A minibinder for a YolD-like family protein from Carnobacterium

The target is a YolD-like family protein from Carnobacterium, and the binder is a minibinder of 69 residues.

Target sequence: MENYFAEKQTRAFNFLQKKLLVGNTKPSLKILPQMPENQIRFFLNQAYEQRKAIIIQINKTKHILNVNEQIGLLRYSPLDQNRAILESRKDNTVHMIALQDIRYIRLAD

Starting binder sequence: MDDDVFYIKFYPIDDDAFERAIRLYKQDDNFAEILREIRRRFKSPDLSLESYRDDDGNAMIKIRRRKRQ

This is the structural model for those sequences.
Amino acid sequence: MENYFAEKQTRAFNFLQKKLLVGNTKPSLKILPQMPENQIRFFLNQAYEQRKAIIIQINKTKHILNVNEQIGLLRYSPLDQNRAILESRKDNTVHMIALQDIRYIRLAD
Amino acid sequence: MDDDVFYIKFYPIDDDAFERAIRLYKQDDNFAEILREIRRRFKSPDLSLESYRDDDGNAMIKIRRRKRQ
């Protein structure tokens, strides 16, 4: 049956596309300006209270400008905490991100 | 099945503090709440936890439903 061949082709394509999206092929992240800590705390709390999805840009190293981005919902209140807890349902992952490693926060929509 | 595995990814404090960071986060009240929610999603009180570092050096906890068969 041709459905088995079409299904196999679709799975291989989706695997390759997924690997390109998840792997090290995110080539052109715009490195945004470092938010000061008080602004980070304010935006995290606002996003949590409004239940808005956010994108957090994370500094990967201190001495080379290299960033990662994670999208999700804040699972728990960030108030008076030194970390954000960001849930990504896409890959069943919770990200525990130290505030000192946060570079920039923006809304996902 | 996608619901049989869950990950907690920690963004590193530093390499020298890996095991200490894991211990500190496990004592976090929200971490305990995360584990309770995972038990509810798996419909199982028994979890298997495995800690490791990913390719970028991030501390990870992989959480699976423990099978007692």

Both the structures and the outcomes below come from computation, not from measurement, and may not reflect real binding.

Step 1 edits two strand positions and one in the second helix of the starting design, the first parent sequence. Incorporating F6Y + Y11I + N30M is predicted to reduce affinity. In the parent, binder Tyr11 lies against target Ile58, His95 and Ile97 and hydrogen-bonds to Gln70 and His95. Ile11 keeps some packing but loses those bonds and the backbone pairing with Met96. Tyr6 gains a hydrogen bond to target Glu87, and Met30 still covers Tyr76 and Ile85. The lost polar contacts at 11 may explain the drop, but the edits are not separated. The parent stays.

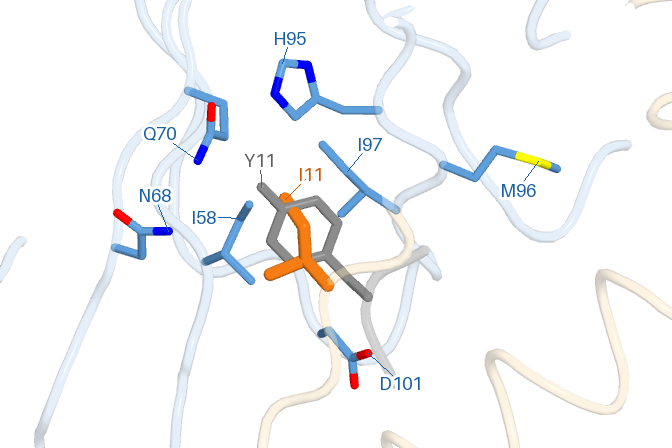
Close-up of Y11I, with the old side chain gray, the new one orange and target residues blue, among them Gln70, His95 and Met96. In every panel, a dashed line is a polar contact in that particular model; the description keeps to bonds found in a majority of the models.

Step 2 returns to strand position 6 alone. Binding of the target by this binder after F6I is predicted to remain comparable. Phe6 rests on target Asn92 and Val94, while the smaller Ile6 only grazes Asn92. The contact shrinks at no predicted cost, so the aromatic ring is probably not essential here. The parent sequence is kept.

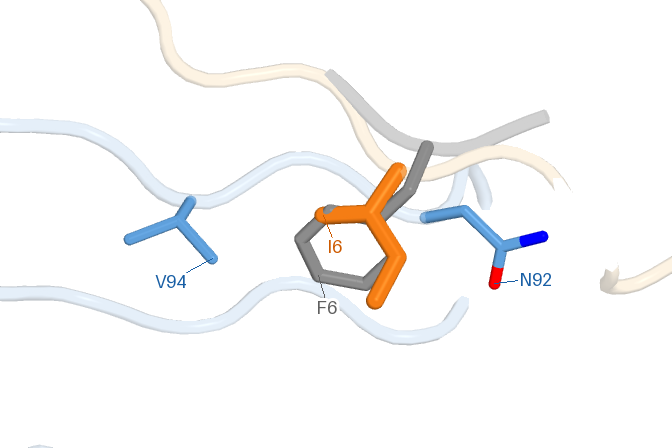
Close-up of F6I, with target Asn92 and Val94.

Step 3 moves to the loop after the first strand. Against the target, the P12D variant is predicted to perform better than the parent sequence. Pro12 just reaches target Asp101; Asp12 lies against both Thr61 and Asp101, and the backbone of binder Asn30 gains a hydrogen bond to Tyr76. Asp12 also sits near the like charge of Asp101, so the gain comes in spite of some expected repulsion, perhaps through the added contact with Thr61. P12D is carried forward.

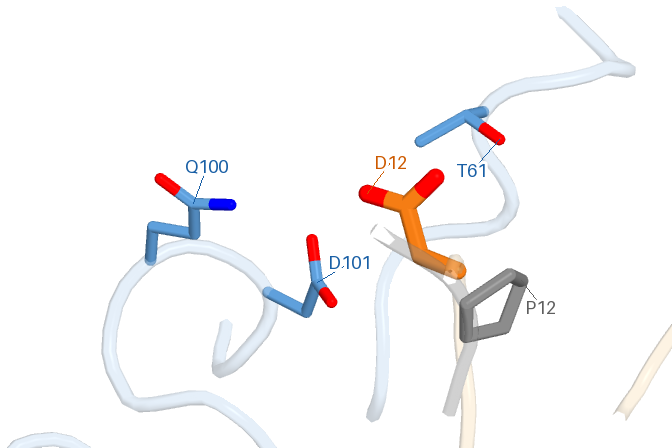
Close-up of P12D, with target Thr61, Gln100 and Asp101.

Step 4 edits the loop before the first strand. Swapping in V5I is predicted to leave the binder an equally good binder of the target. Val5 lies close to target Asn92, and Ile5 makes a backbone hydrogen bond to it. That bond does not depend on the side chain, and the two residues are both nonpolar and similar in size, which may be why little changes. The parent sequence stays as it was.

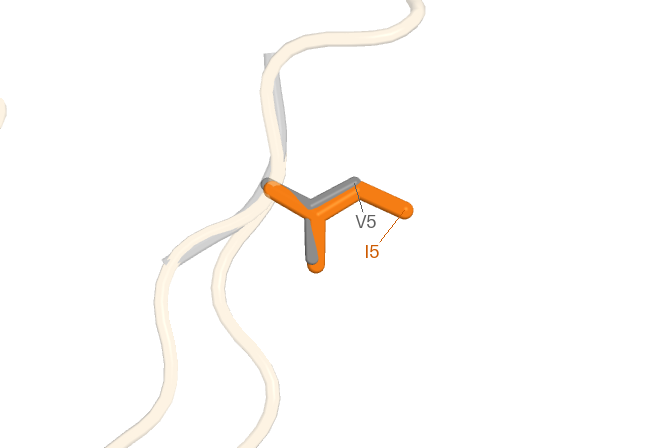
Close-up of V5I, where no target residue is close enough to be drawn.

Step 5 exchanges one nonpolar strand residue for another. Upon I8L, the complex with the target is predicted to form as readily as before. Ile8 packs against target Met96, whereas Leu8 packs against Val94. Elsewhere, binder Asp28 loses its salt bridge with target Arg83, while Ile13 and the backbone of Tyr11 gain contacts with that arginine. These changes seem to balance out. The parent is unchanged.

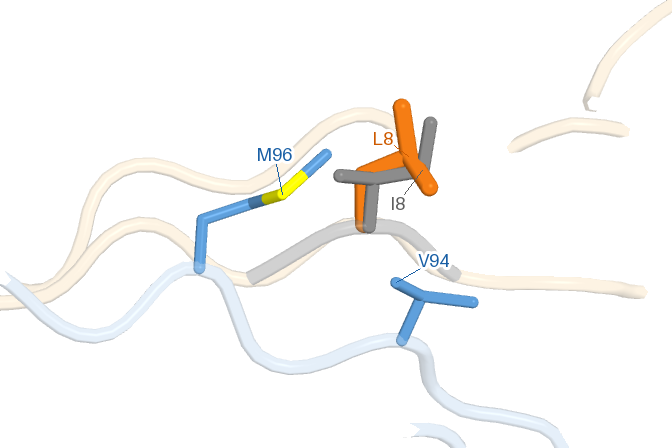
Close-up of I8L, the old binder laid onto the new pose, with target Val94 and Met96.

Step 6 combines edits in the first loop, the first strand and the second helix. Put simply, D3P + F6Y + E37D is predicted to make this binder stick to the target more tightly. Tyr6 keeps its packing on target Asn92 and Val94 and adds hydrogen bonds to Arg75 and Glu87. Asp37 still touches Arg75 and now forms a salt bridge with it. Pro3, like Asp3, only skims Asn92, which binder Met1 now covers. Opposite charges at 37 may help, but the credit cannot be divided. All three edits enter the parent sequence.

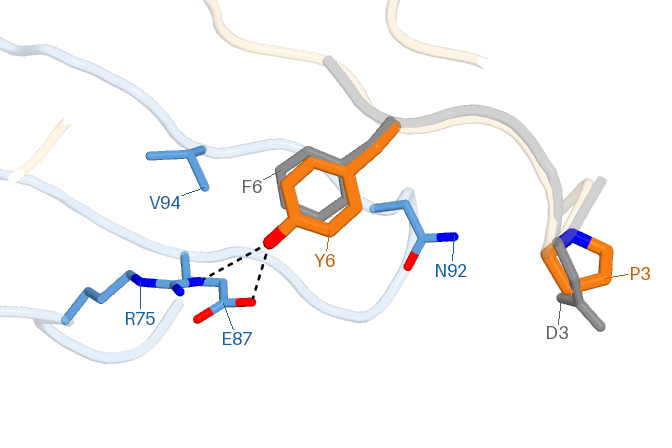
Close-up of F6Y and D3P, with target Arg75, Glu87, Asn92 and Val94.

Step 7 alters two strand residues and one in a later loop. Incorporating F10I + Y11N + D56Y is predicted to reduce affinity by a large margin. Ile10 touches target Met96 more lightly than Phe10 did. Asn11 keeps the backbone pairing with Met96 but loses the hydrogen bonds to Gln70 and His95 and the packing on His95. Tyr56 no longer stays near Lys60. Losing aromatic surface at 10 and 11 is a likely cause, though the combination hides each share. None of the edits is kept.

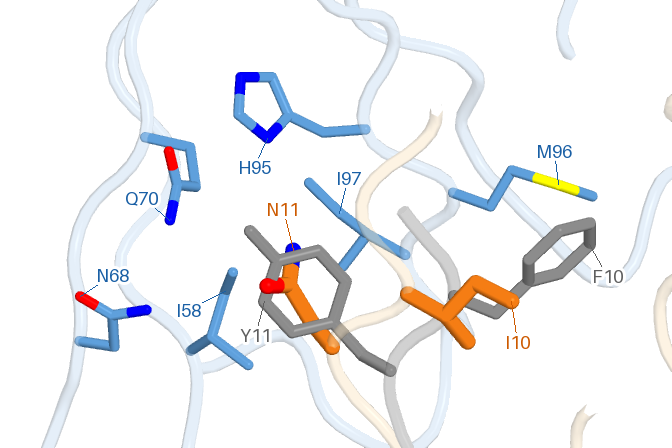
Close-up of Y11N and F10I, with target Ile58, Gln70, His95, Met96 and Ile97.

Step 8 tests the loop position 56 by itself. Binding of the target by this binder after D56N is predicted to deteriorate. Asp56 sits at the edge of target Lys60, and Asn56 makes no lasting contact. Binder Asp12 also loses its packing on target Asp101. Removing a negative charge near a lysine plausibly accounts for the loss. Asp56 remains in the parent.

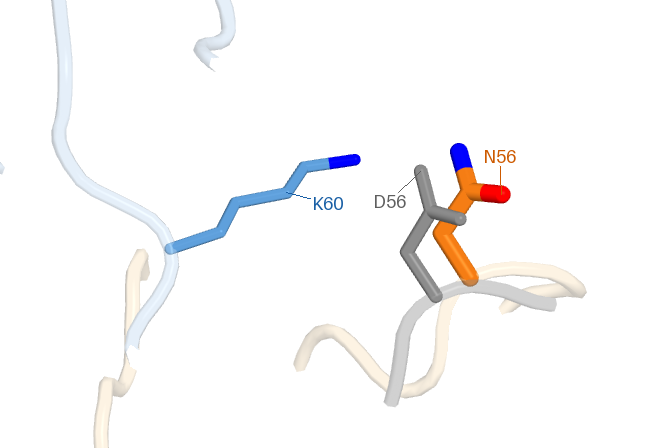
Close-up of D56N, with target Lys60.

Step 9 edits positions 9 and 11 in the strand and 30 in the second helix. Against the target, the K9V + Y11I + N30M variant is predicted to perform worse than the parent sequence. Position 9 keeps its backbone pairing with target Val94 and Met96, and Val9 adds packing on His95. Ile11 keeps its nonpolar contacts and backbone pairing but loses the hydrogen bonds to Gln70 and His95. Met30 still covers Tyr76 and Ile85. The lost tyrosine hydrogen bonds are a plausible cause, not a proven one. The parent stands.

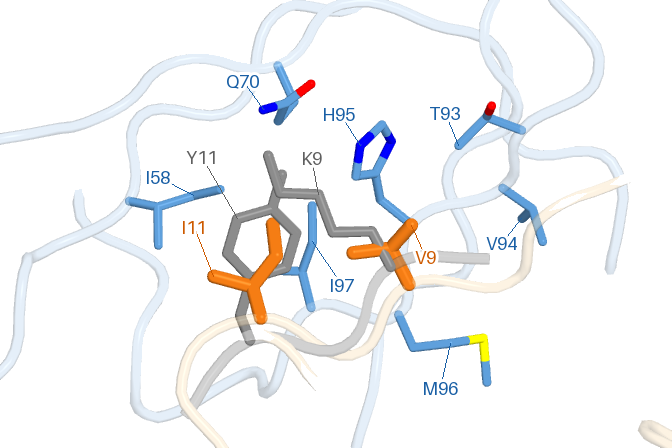
Close-up of Y11I and K9V, with target Gln70, Val94, His95 and Met96.

Step 10 places an aromatic residue in the second helix. Swapping in N30F is predicted to leave the binder an equally good binder of the target. Asn30 lies against target Tyr76 and Ile85; Phe30 turns to Leu79 and Met96 instead. Binder Asp12 gains a hydrogen bond to Gln100, while Tyr11 loses the one to Gln70. One set of contacts appears to replace another. The parent keeps Asn30.

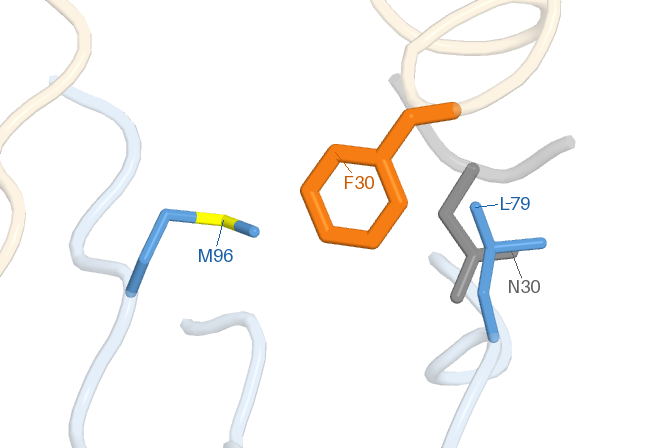
Close-up of N30F, the old binder laid onto the new pose, with target Leu79 and Met96.

Step 11 takes the strand edit at position 9 alone. Upon K9V, the complex with the target is predicted to form far more readily. The backbone pairing with target Val94 and Met96 is the same before and after. Binder Met1 gains packing on Lys90, and Phe31 on Met96. Trading a charged side chain for a nonpolar one may suit this strand, although the direct contacts at 9 do not show why the effect is so large. K9V joins the parent sequence.

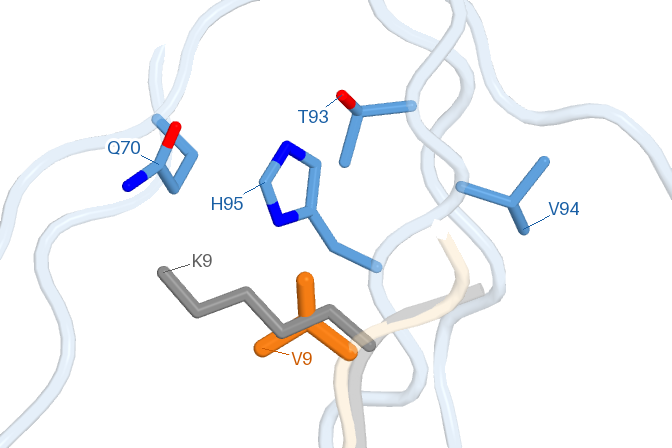
Close-up of K9V, with target Thr93, Val94 and His95.

Step 12 strips a side chain from the second helix. Put simply, I34G is predicted to make this binder stick to the target much less tightly. Ile34 packs on target Arg75, Tyr76 and Val94, but Gly34 merely brushes Tyr76. Contacts from binder Met1, Ile8 and Asp28 disappear as well. Glycine has no side chain to fill the space, which likely explains much of the loss. Ile34 stays.

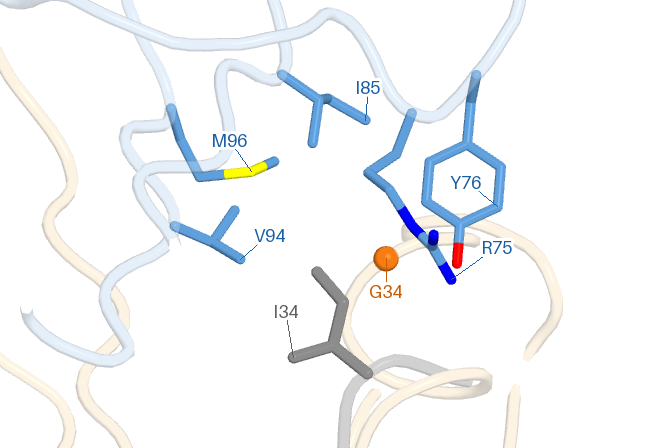
Close-up of I34G, with target Arg75, Tyr76, Ile85 and Val94.

Step 13 edits two loop positions and one in the second helix. Incorporating D12L + D28N + R41Q is predicted to reduce affinity. Leu12 loses the hydrogen bond to target Thr61, though it also removes a like charge near Asp101. Asn28 loses the salt bridge with Arg83. Gln41 leaves the like charge of Arg75 and bonds to Asn92. The binder also shifts on the target. Fewer favorable charge contacts may matter, but no single edit can be blamed. The parent is retained.

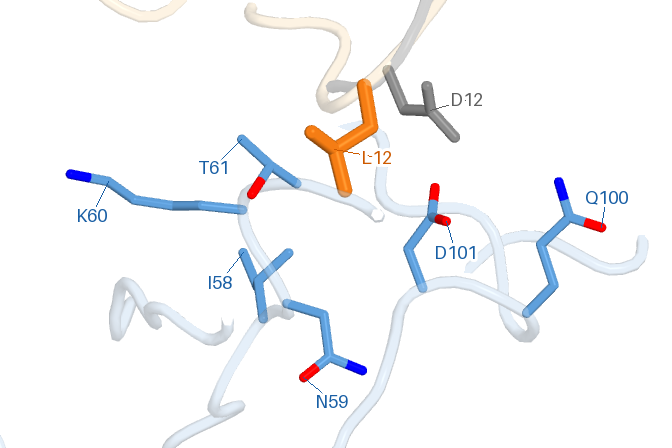
Close-up of D12L, with target Lys60, Thr61, Gln100 and Asp101.

Step 14 edits the first loop and two positions in the second helix. Binding of the target by this binder after P3E + I34V + D37N is predicted to deteriorate strongly. Val34 keeps target Tyr76 and Val94 but loses Arg75. Asn37 exchanges its salt bridge with Arg75 for a hydrogen bond to Tyr76. Glu3 still only skirts Asn92, and the binder shifts, freeing Met1 from the target. Loss of the charge pair at 37 is one possible cause among several. The parent is unchanged.

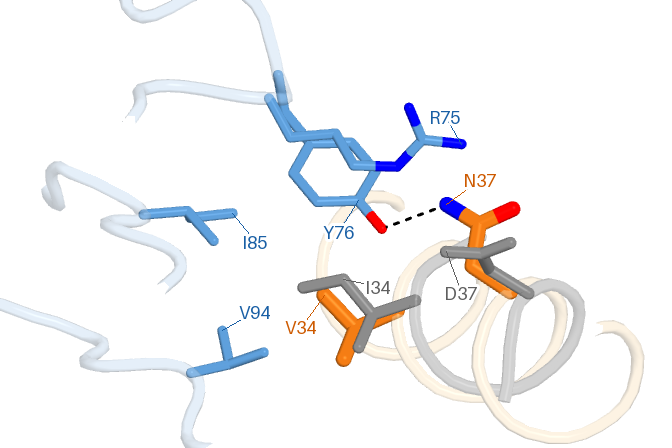
Close-up of I34V and D37N, the old binder laid onto the new pose, with target Arg75, Tyr76, Ile85 and Val94.

Step 15 revisits position 9 in the strand. Against the target, the V9S variant is predicted to perform far worse than the parent sequence. Ser9 keeps the backbone pairing with target Val94 and Met96 and even touches His95. Binder Glu33, however, loses its salt bridge with Arg75, and Met1 and Asp12 lose packing. Serine is smaller and more polar than valine, so a nonpolar side chain seems to be preferred here. Val9 is kept.

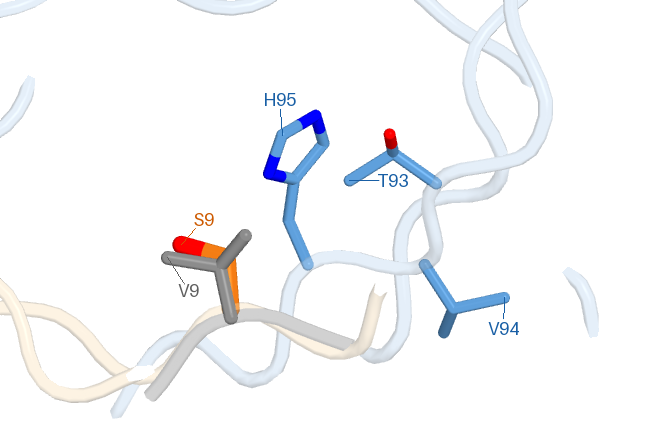
Close-up of V9S, with target Thr93, Val94 and His95.

Step 16 edits the first loop and two positions in the second helix. Swapping in V5E + N30M + E33R is predicted to leave the binder a much weaker binder of the target. Glu5 keeps the backbone hydrogen bond to target Asn92, and Met30 keeps its packing but loses its backbone bond to Tyr76. Arg33 still lies on Tyr76, without the salt bridge to Arg75 that Glu33 makes. Setting a positive charge near that arginine is probably unfavorable, though the edits came together. None is adopted.

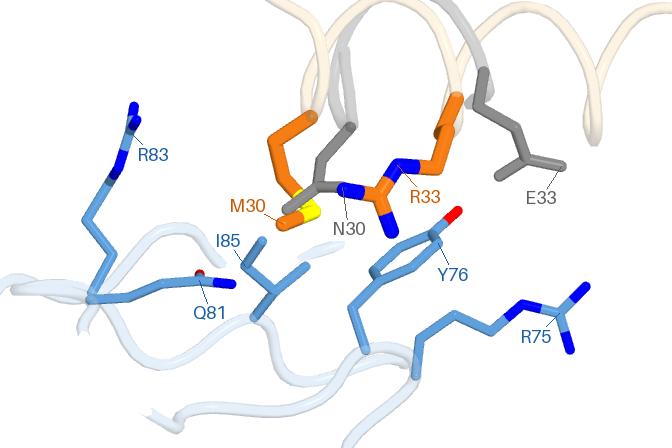
Close-up of N30M and E33R, with target Arg75, Tyr76, Arg83 and Ile85.

Step 17 changes position 33 on its own. Upon E33H, the complex with the target is predicted to form far less readily. His33 keeps its packing on target Tyr76 but gives up both the hydrogen bond to Tyr76 and the salt bridge with Arg75. Binder Asp28 also loses its salt bridge with Arg83. The missing negative charge at 33 is the likely reason. Glu33 remains.

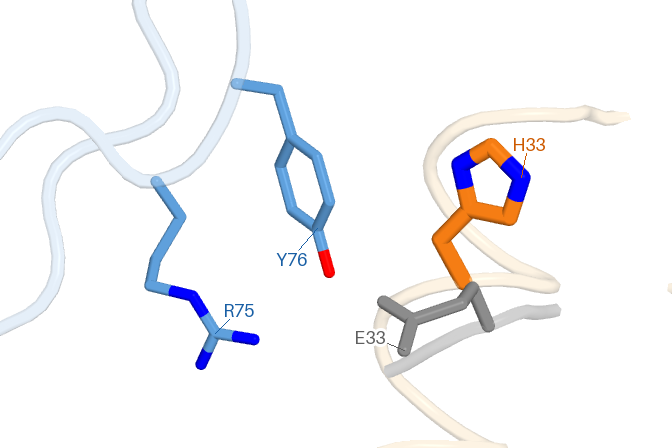
Close-up of E33H, with target Arg75 and Tyr76.

Step 18 takes the hydroxyl off strand residue 6. Put simply, Y6F is predicted to make this binder stick to the target just as before. In the current parent, Tyr6 touches only target Asn92, and Phe6 packs on both Asn92 and Val94. With no side-chain hydrogen bond left to lose, the hydroxyl seems dispensable. The parent keeps Tyr6.

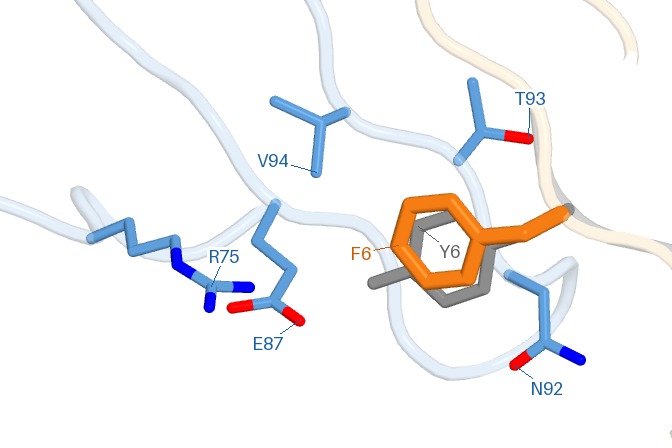
Close-up of Y6F, with target Arg75, Glu87, Asn92 and Val94.

Step 19 edits the strand and two loops. Incorporating V9I + D12H + D56E is predicted to reduce affinity by a large margin. Ile9 keeps the backbone pairing and adds packing on target Thr93. His12 loses Thr61 but hydrogen-bonds to Asp101 and to the backbone of Asn59 and Lys60, and Glu56 preserves the salt bridge with Lys60. These contacts do not explain the drop. The parent stays as it is.

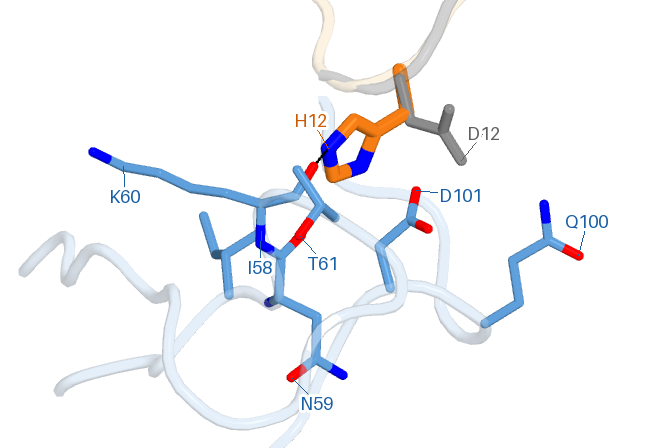
Close-up of D12H, with target Lys60, Thr61, Gln100 and Asp101.

The best design is therefore the parent set at step 11, which carries D3P, F6Y, K9V, P12D and E37D. It is predicted to bind far better than the starting design.

Final binder sequence: MDPDVYYIVFYDIDDDAFERAIRLYKQDDNFAEILRDIRRRFKSPDLSLESYRDDDGNAMIKIRRRKRQ

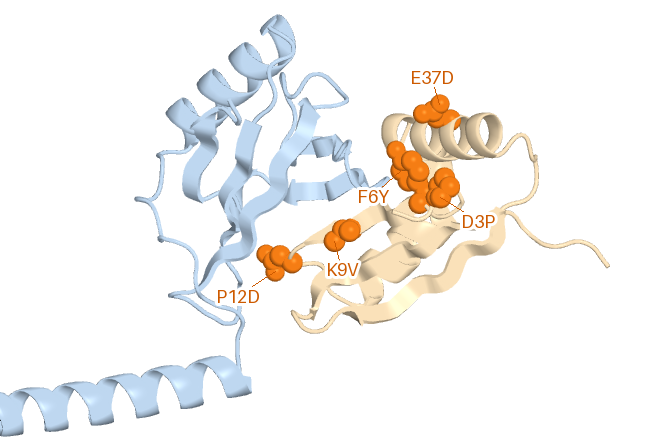
The whole final complex, with the target pale blue, the binder pale orange and the side chains that differ from the start as orange spheres.

What does this target want from a binder? The predictions favor a strand, binder residues 7 to 11, that pairs through its backbone with target Asn92, Val94 and Met96. At position 9 they favor nonpolar valine clearly over lysine or serine; isoleucine was tried only in company. Tyrosine at 11 looks valuable, since every set of edits that replaces it does worse, but it is never tested alone.

On the second helix, the predictions favor an acidic residue at 33, facing target Arg75 and Tyr76, and a bulky nonpolar one at 34. Aspartate at 37 also pairs with Arg75, though its own share is unproven. In the loops, aspartate is favored over proline at 12 and over asparagine at 56, near Lys60. Asp28 pairs with Arg83, but its worth is uncertain, because I8L loses that bridge at no predicted cost.

Some positions are forgiving: 6 accepts phenylalanine, tyrosine or isoleucine, 5 and 8 accept a similar nonpolar residue, and 30 accepts phenylalanine. The predictions advise against removing the acid at 33, emptying position 34 or putting a polar or charged side chain at 9.